Interviewer: The target's very first residue, a methionine, lies inside the site we want to cover, so the start of the chain is itself part of the surface. The target is a sugar-phosphate isomerase of the RpiB/LacA/LacB family, and the binder is a small helical protein.
Target sequence: MKIAVGSDHAGFTFKKTVTDWLERHDYEFDDMGPYNEESVDYPDYARKVAEAVAAQQCDSGILLCGTGIGVSISANKIKGIRAALACNPEFATLARQHNNANIICFSARFTDKATIEQSLHNWFTTDFEGGRHQRRVNKIEPCC
Starting binder, our first parent sequence: SDEEALHRLERLYRHADRVLRKLRRDPSPEGREFARALFRRIRAKLEAYEEYSGSEAYRKVAAVVREYEAFAAEHSR

Structure prediction before any mutation:
């Protein structure tokens, strides 16, 4: 499985924590930037990740910024994306289990390394339950 | 396209093979839990790719799944 990874400058340092974790668990990934801490606009990188996931070039995505809020908002503008801000590992579980989320977002300012790593574990080991949750997920994007 | 599907199957094979090889060398509780979740998803993807079941890429994925299932059965007793 292949993972898209992106951040803004505030999330850049914790992106290393994420990519090291992915390597340890034998995931292929595309790091879509940025590649240093110079100030950037978070929507540019959230869009790169979201588009790769929506086009099925990557199976899921991971985004980081200062609060995680901005990248979550930006990613959710792309059709077919369900980005979830995970403030703790239980959010990572429920986002998969109940919401069929395909992008997880973290706060670099308010989430420590151990919490990100536990959240990644929960994210990658939890299946979508389907059933009544599928019916509700289908309502997130009004028809076509 | 068929070419894109076969490429996705090859990526899936490489990931599954790496995980199973590592698990056999070091079957930690965390590694076993992770492999269980991964191979559950791989089985679901194989079902979605059944039209490619004659391809080498599909058969390689299916073979690793069978090897994992044998490993998992041995370690559940």
């Amino acid at each position: 499985m292949k993972i898209a990874v992106g951040s803004d400058h505030a999330g850049f340092t914790f992106k290393k924590t994420v990519t090291d974790w992915l390597e340890r668990h034998d995931y292929e990934f595309d790091d879509m930037g940025p590649y240093n801490e110079e100030s950037v606009d978070y929507p540019d990188y959230a869009r790169k990740v979201a588009e790769a996931v929506a086009a099925q070039q990557c199976d899921s995505g991971i985004l980081l910024c200062g609060t995680g809020i901005g990248v979550s908002i930006s990613a959710n503008k792309i059709k077919g994306i369900r980005a979830a801000l995970a403030c703790n590992p239980e959010f990572a579980t429920l986002a998969r289990q109940h919401n069929n989320a395909n992008i997880i977002c973290f706060s670099a300012r308010f989430t420590d390394k151990a919490t990100i790593e536990q959240s990644l574990h929960n994210w990658f080991t939890t299946d979508f339950e389907g059933g009544r949750h599928q019916r509700r997920v289908n309502k997130i994007e009004p028809c076509c | 396209s068929d070419e894109e599907a076969l490429h996705r199957l090859e990526r899936l094979y490489r990931h599954a093979d790496r995980v199973l090889r590592k698990l056999r060398r070091d079957p930690s509780p965390e590694g076993r839990e992770f492999a269980r979740a991964l191979f559950r998803r791989i089985r679901a993807k194989l079902e979605a790719y059944e039209e490619y079941s004659g391809s080498e890429a599909y058969r390689k994925v299916a073979a690793v799944v069978r090897e994992y299932e044998a490993f998992a059965a041995e370690h559940s007793r």
What surrounds that methionine?

Designer: Mostly acids. Around the target's M1 lie D26, E28, D59 and D127, with the basic K2, R24 and R96 among them and W21, Y27 and F124 adding aromatic surface. Two binder helices cover this patch. Every structure and every binding effect we discuss is computed, not measured, and any of them could be wrong.

Interviewer: Start with A44→R. A44 sits on the binder's second helix and has no steady contact with the target. Is the replacement tolerated without loss of predicted affinity?

Designer: Yes, it is tolerated, with predicted affinity about unchanged, so the parent sequence stays as it is. R44 forms a salt bridge with the target's D127, but the binder's R40 gives up its own bridge to that same aspartate. One ion pair probably just stands in for another.

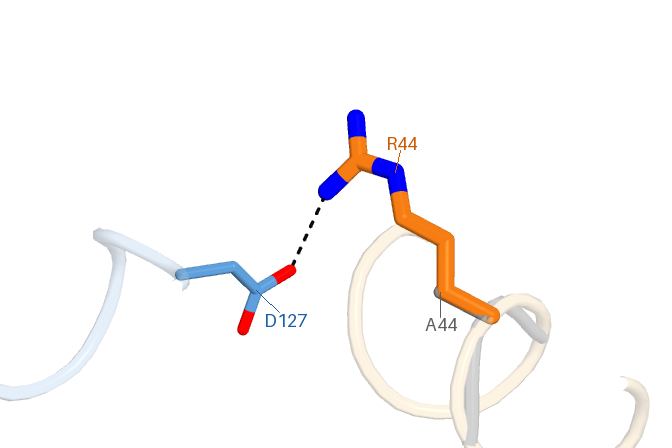
A44→R beside the target's D127, with the old side chain gray, the new one orange, the target blue, and the old binder laid onto the new pose. Here and below, any dashes link polar atoms that lie close in one sampled model; some don't hold up in repeat predictions, and the text doesn't count them.

Interviewer: The next step is A37→K, also on the second helix. A37 packs against the target's T125. If we make it, do we lose predicted affinity?

Designer: No, predicted affinity is kept, at about the same level, and the parent sequence doesn't change. K37 still packs on T125 and now reaches the target's H121. Elsewhere R11 pairs with D59, while R40 loses D127 and H15 loses its hydrogen bonds to the backbone of M1 and D26. The gains and losses may simply offset each other.

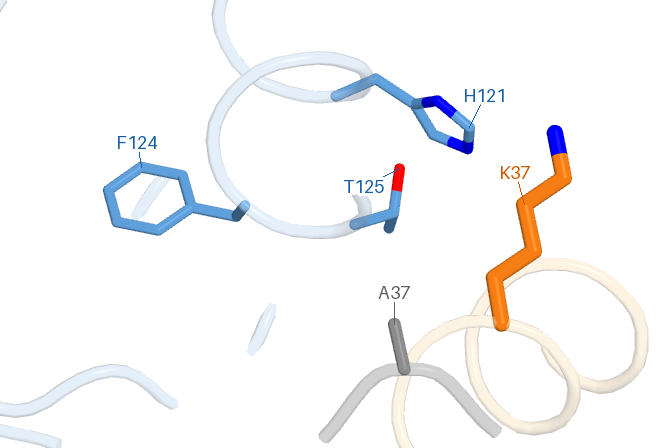
A37→K with the target's H121, F124 and T125.

Interviewer: Now the first helix, with L12→Y. L12 only grazes the target's M1. Tell me whether the variant gains or loses predicted affinity.

Designer: It gains: the model ranks it plainly better, and Y12 is carried forward. The tyrosine packs on the target's M1 and D59 and hydrogen-bonds to D59, and the neighboring R11 now forms a salt bridge with D59. A larger side chain that is both aromatic and polar likely makes better use of this spot than leucine does.

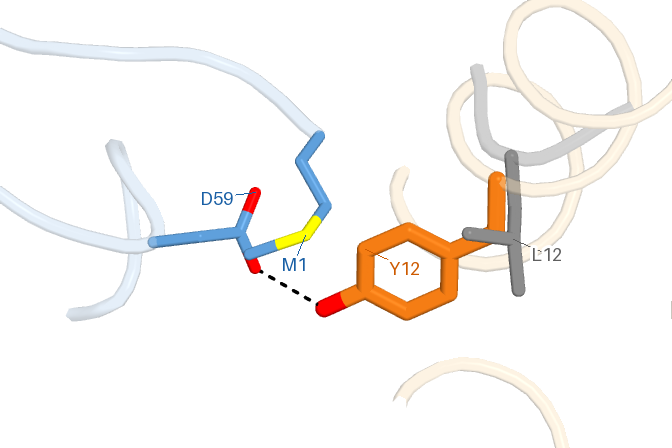
L12→Y with the target's M1 and D59.

Interviewer: With Y12 in the parent sequence, take L38→E on the second helix. L38 packs on the target's M1. Is it tolerated without loss of predicted affinity?

Designer: No, predicted affinity drops sharply, and L38 stays. The model gives no reliable placement for E38, so there are no new contacts to read. My inference is that a charged acid is a poor substitute for an apolar side chain resting on methionine.

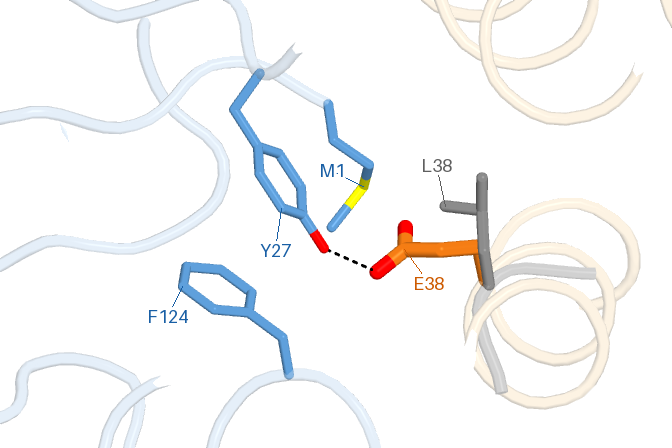
L38→E with the target's M1, Y27 and F124.

Interviewer: R41→I is on the same helix. R41 is busy: it packs on the target's M1 and F124, hydrogen-bonds to the backbone of W123, F124 and T126, and bridges to D127. It also sits close to R96, another positive charge. If we make this replacement, do we lose predicted affinity?

Designer: No, we gain it, plainly, and I41 joins Y12 in the parent sequence. I41 simply packs on the target's T125, and all those polar contacts go. Removing a positive charge from beside R96 may be part of the benefit. R11 and H15 also shift, with R11 now hydrogen-bonding to the backbone of Q56, so the gain may not belong to I41's own contacts alone.

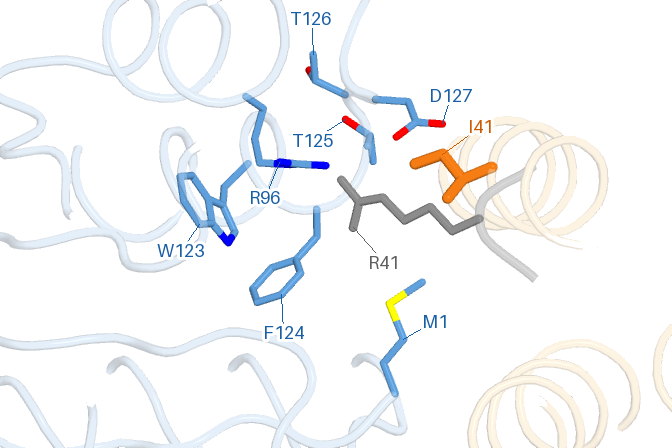
R41→I with the target's M1, R96, W123, F124, T125, T126 and D127.

Interviewer: G31→A is near the start of the second helix, where G31 has no steady contact with the target. Does the variant gain or lose predicted affinity?

Designer: Neither; predicted affinity is about unchanged, and G31 stays in the parent sequence. A31 doesn't touch the target steadily either. With a small side chain replacing none, away from the interface, little effect is unsurprising.

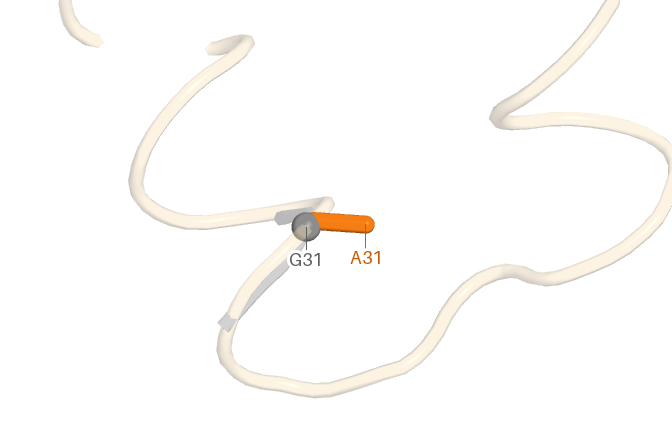
G31→A, with no target residue close enough to be drawn.

Interviewer: Back to the first helix for H15→L. H15 hydrogen-bonds to the backbone of the target's H25 and packs on D26 and Y27. Is losing that polar side chain tolerated, in predicted affinity?

Designer: Yes, it is tolerated, with predicted affinity about the same. The parent sequence keeps H15. L15 packs on the target's M1 and Y27 instead, and the binder's F34 picks up W21. Apolar contact probably makes up for the lost hydrogen bond, so this position seems to accept either kind of side chain.

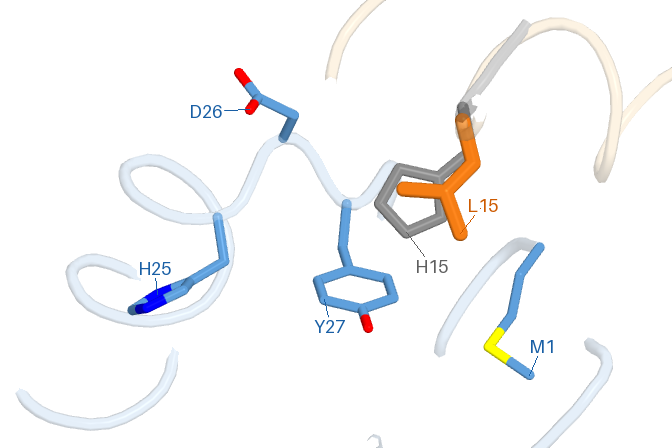
H15→L with the target's M1, H25, D26 and Y27.

Interviewer: E4→L is close to the beginning of the first helix. E4 comes only loosely near the target's A55 and Q56. If we make it, do we lose predicted affinity?

Designer: No, we gain it; the improvement is plain, and L4 enters the parent sequence beside Y12 and I41. L4 packs on the target's Q56. An apolar side chain probably settles against this surface better than a charged one that was making little use of it.

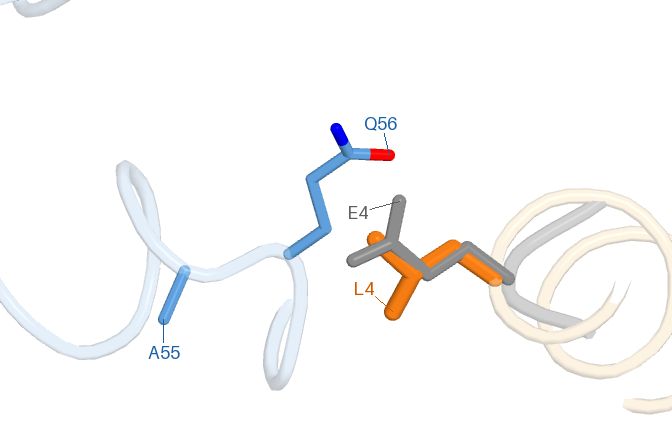
E4→L with the target's A55 and Q56.

Interviewer: The parent sequence has changed since A44→R was first tried, so here it is again. A44 now lightly touches the target's D127. Does the variant gain or lose predicted affinity this time?

Designer: Neither; it is again predicted to bind about as well, and A44 stays. R44 packs on D127 and forms a salt bridge with it. In both settings the new ion pair appears without a predicted benefit, and the contacts don't say why it counts for so little.

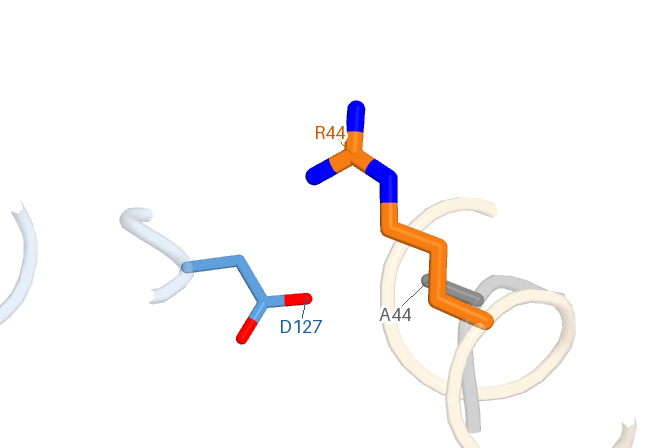
A44→R in the updated parent sequence, with the target's D127.

Interviewer: R11→K keeps the positive charge on the first helix. R11 packs on the target's K2, hydrogen-bonds to the backbone of Q56 and bridges to D59, while its own backbone hydrogen-bonds to the backbone of M1. Is lysine tolerated without loss of predicted affinity?

Designer: No, the predicted loss is large, and R11 stays. K11 keeps only the salt bridge with D59. The other contacts go, and nearby R8 loses D59, Y12 loses M1 and R14 loses E28. Charge alone seems not to be enough here; arginine's larger polar group probably matters for holding several partners at once.

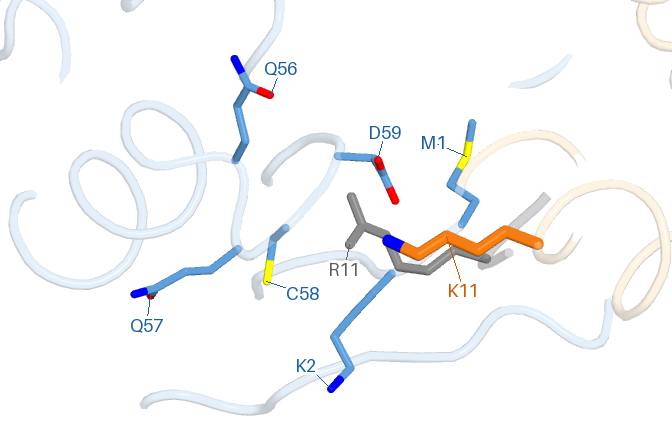
R11→K with the target's M1, K2, Q56, Q57, C58 and D59.

Interviewer: Further along that helix is K22→L. K22 hydrogen-bonds to the backbone of the target's R24 and bridges to D26. If we make it, do we lose predicted affinity?

Designer: Yes, predicted affinity falls by a large margin, and the parent sequence keeps K22. The model doesn't place L22 reliably, so its contacts can't be described. What we can say is that leucine has no charge to offer D26, which likely contributes.

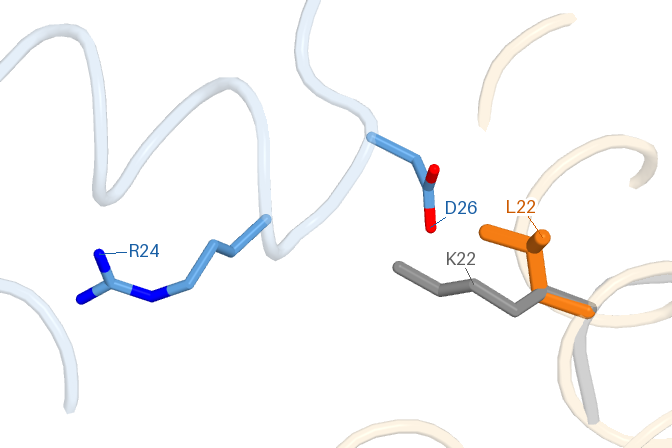
K22→L laid onto the earlier design's pose, with the target's R24 and D26.

Interviewer: F34→Y adds just a hydroxyl on the second helix. F34 packs on the target's H25, Y27 and T125. Does the variant gain or lose predicted affinity?

Designer: It loses; the model ranks it plainly worse, and F34 stays. Y34 keeps all three packing contacts and even adds a hydrogen bond to Y27. The contact picture therefore doesn't explain the loss. One possibility is that a polar hydroxyl is unwelcome among these packed side chains.

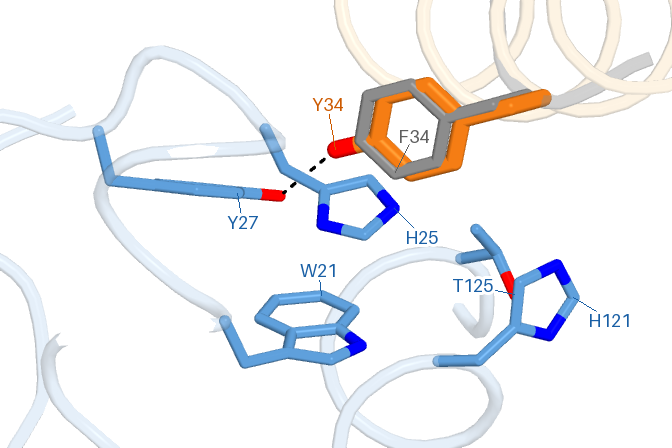
F34→Y with the target's W21, H25, Y27, H121 and T125.

Interviewer: I41→K restores a positive charge to a position we have already changed. I41 packs on the target's T125. Is it tolerated without loss of predicted affinity?

Designer: No, predicted affinity drops far below the parent sequence, which keeps I41. K41 packs on T125 and D127 and hydrogen-bonds to the backbone of F124, yet it again puts a positive charge close to R96. Repulsion there is a likely reason, and it agrees with the earlier gain when arginine left this position.

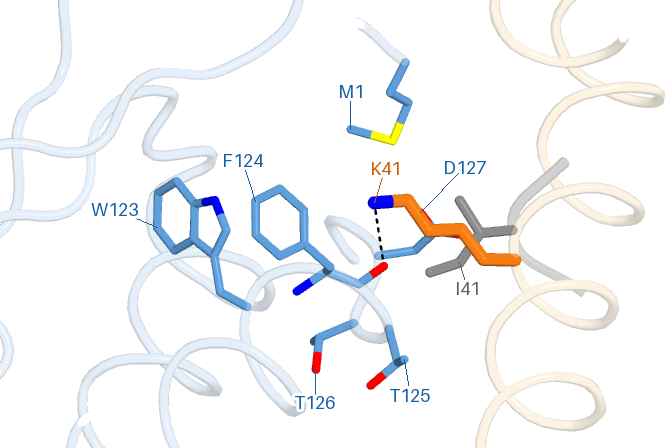
I41→K with the target's M1, W123, F124, T125, T126 and D127.

Interviewer: Its neighbor is next, with R40→N. R40 hydrogen-bonds to the backbone of the target's T125. If we make it, do we lose predicted affinity?

Designer: No, predicted affinity is kept, about unchanged, and R40 remains in the parent sequence. N40 has no steady contact with the target, though I41 now also packs on D127. The hydrogen bond from R40 seems to contribute little in this model.

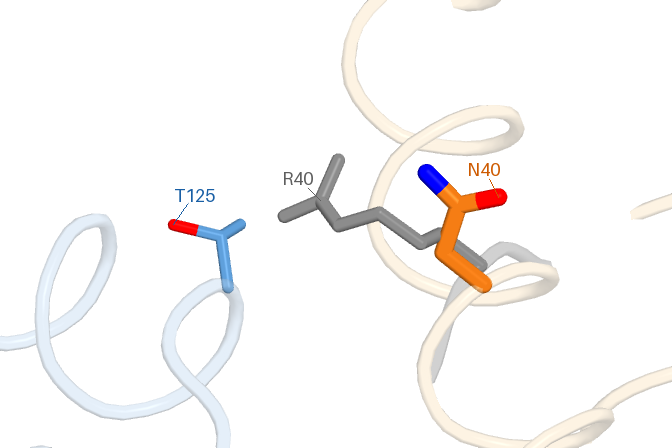
R40→N with the target's T125.

Interviewer: R18→Y is in the middle of the first helix. R18 bridges to the target's E28, packs on D26 and E28, and hydrogen-bonds to the backbone of D26. Does the variant gain or lose predicted affinity?

Designer: It loses, and by a lot, so R18 stays. Y18 still packs on D26, but the rest of the old contacts vanish. Away from the site of change, R8 loses D59 and R11 loses the backbone of Q56. An uncharged side chain beside two acids is the likeliest problem.

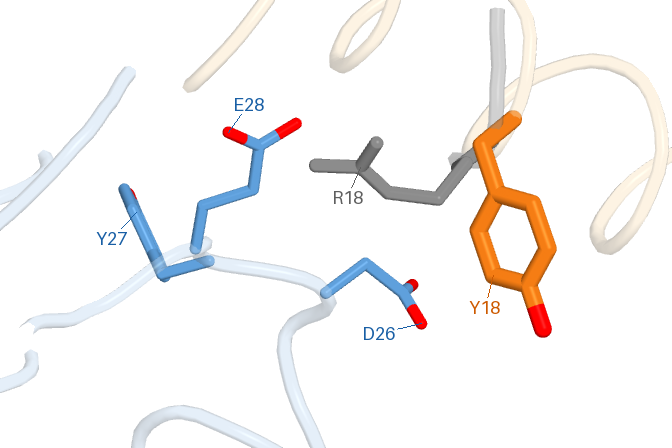
R18→Y with the target's D26, Y27 and E28.

Interviewer: S28→T is in the loop between helices, and S28 has no steady contact with the target. Is it tolerated without loss of predicted affinity?

Designer: Yes, it is tolerated, with predicted affinity about unchanged, and the parent sequence keeps S28. T28 makes no steady contact either. This is a small, similar side chain in a place the target doesn't feel.

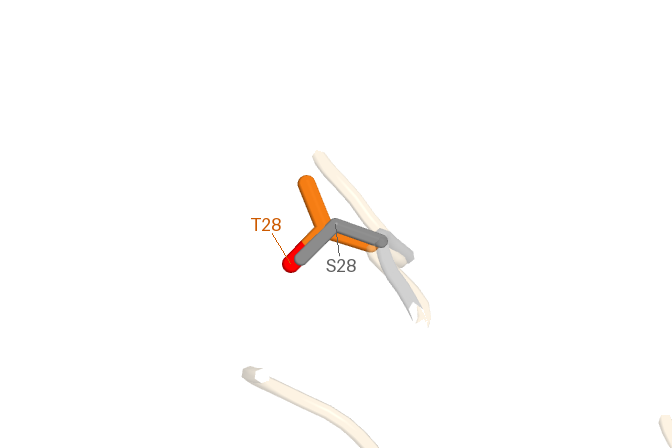
S28→T, with no target residue close enough to be drawn.

Interviewer: Return to position 18 with R18→Q, which is polar but uncharged. The arginine's contacts are as before: the bridge to the target's E28, packing on D26 and E28, and the hydrogen bond to the backbone of D26. If we make it, do we lose predicted affinity?

Designer: Yes, predicted affinity falls plainly, and R18 stays. Q18 packs on D26 and nothing more, and R8 and R11 lose the same contacts as they do with tyrosine. Polarity without charge doesn't seem to replace arginine here. Why tyrosine is predicted to do even worse isn't clear from the contacts.

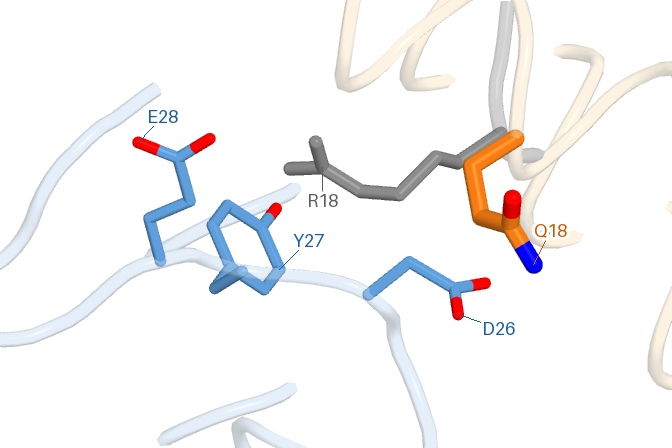
R18→Q with the target's D26, Y27 and E28.

Interviewer: R14→M is one turn earlier on that helix. R14 forms a salt bridge with the target's E28. Does the variant gain or lose predicted affinity?

Designer: It loses, plainly, and the parent sequence keeps R14. M14 has no steady contact with the target, and R18 stops packing on E28. Losing the charge that faces this glutamate is the probable cause.

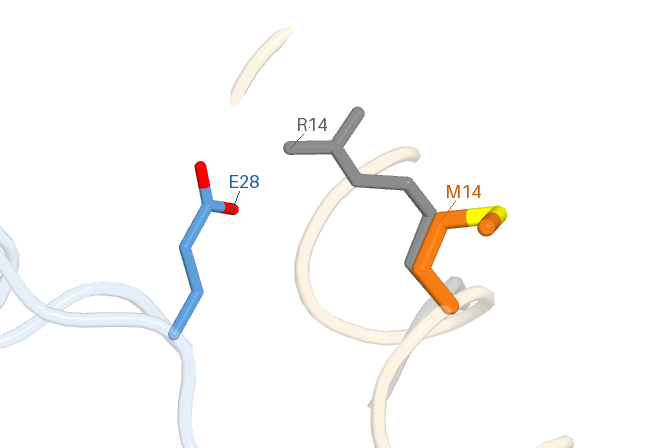
R14→M with the target's E28.

Interviewer: So which design is the overall best?

Designer: The parent sequence that carries E4→L, L12→Y and R41→I together. It is predicted to bind far better than the starting binder, and the model is confident of its interface.
Best design: SDELALHRLERYYRHADRVLRKLRRDPSPEGREFARALFRIIRAKLEAYEEYSGSEAYRKVAAVVREYEAFAAEHSR

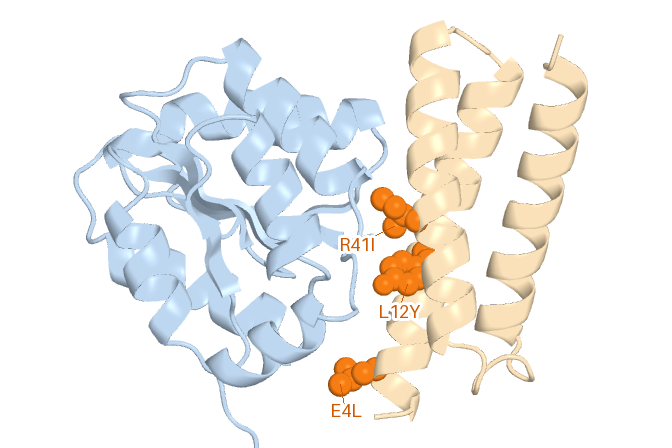
The whole complex, with the target pale blue, the binder pale orange and the side chains that differ from the start shown as orange spheres.

Interviewer: What does this target want from a binder?

Designer: The predictions favor a first helix that brings positive charge to the target's acids. R14 and R18 face E28, with R18 also at D26; K22 meets D26, and R11 meets D59. Arginine is clearly preferred to lysine at 11, and to glutamine or tyrosine at 18. At 14 and 22 only an apolar replacement is tried, so we know the charged residue is favored but not whether another basic one would serve.

The predictions also favor well-chosen apolar and aromatic contacts. L4 rests on Q56, Y12 on M1, F34 among H25, Y27 and T125, and I41 on T125. L38 belongs here too, since glutamate in its place is predicted to be very costly. Tyrosine is favored at 12 but not at 34, so the same side chain doesn't suit every spot.

Avoid a positive charge at 41, near the target's R96: arginine and lysine both rank below isoleucine there. Avoid stripping the charge from 14, 18 or 22. And don't expect every added contact to help, because A44→R gains a salt bridge twice with no predicted benefit. Positions 15, 28, 31, 37, 40 and 44 tolerate the replacements tried so far, which makes them the freer places to vary.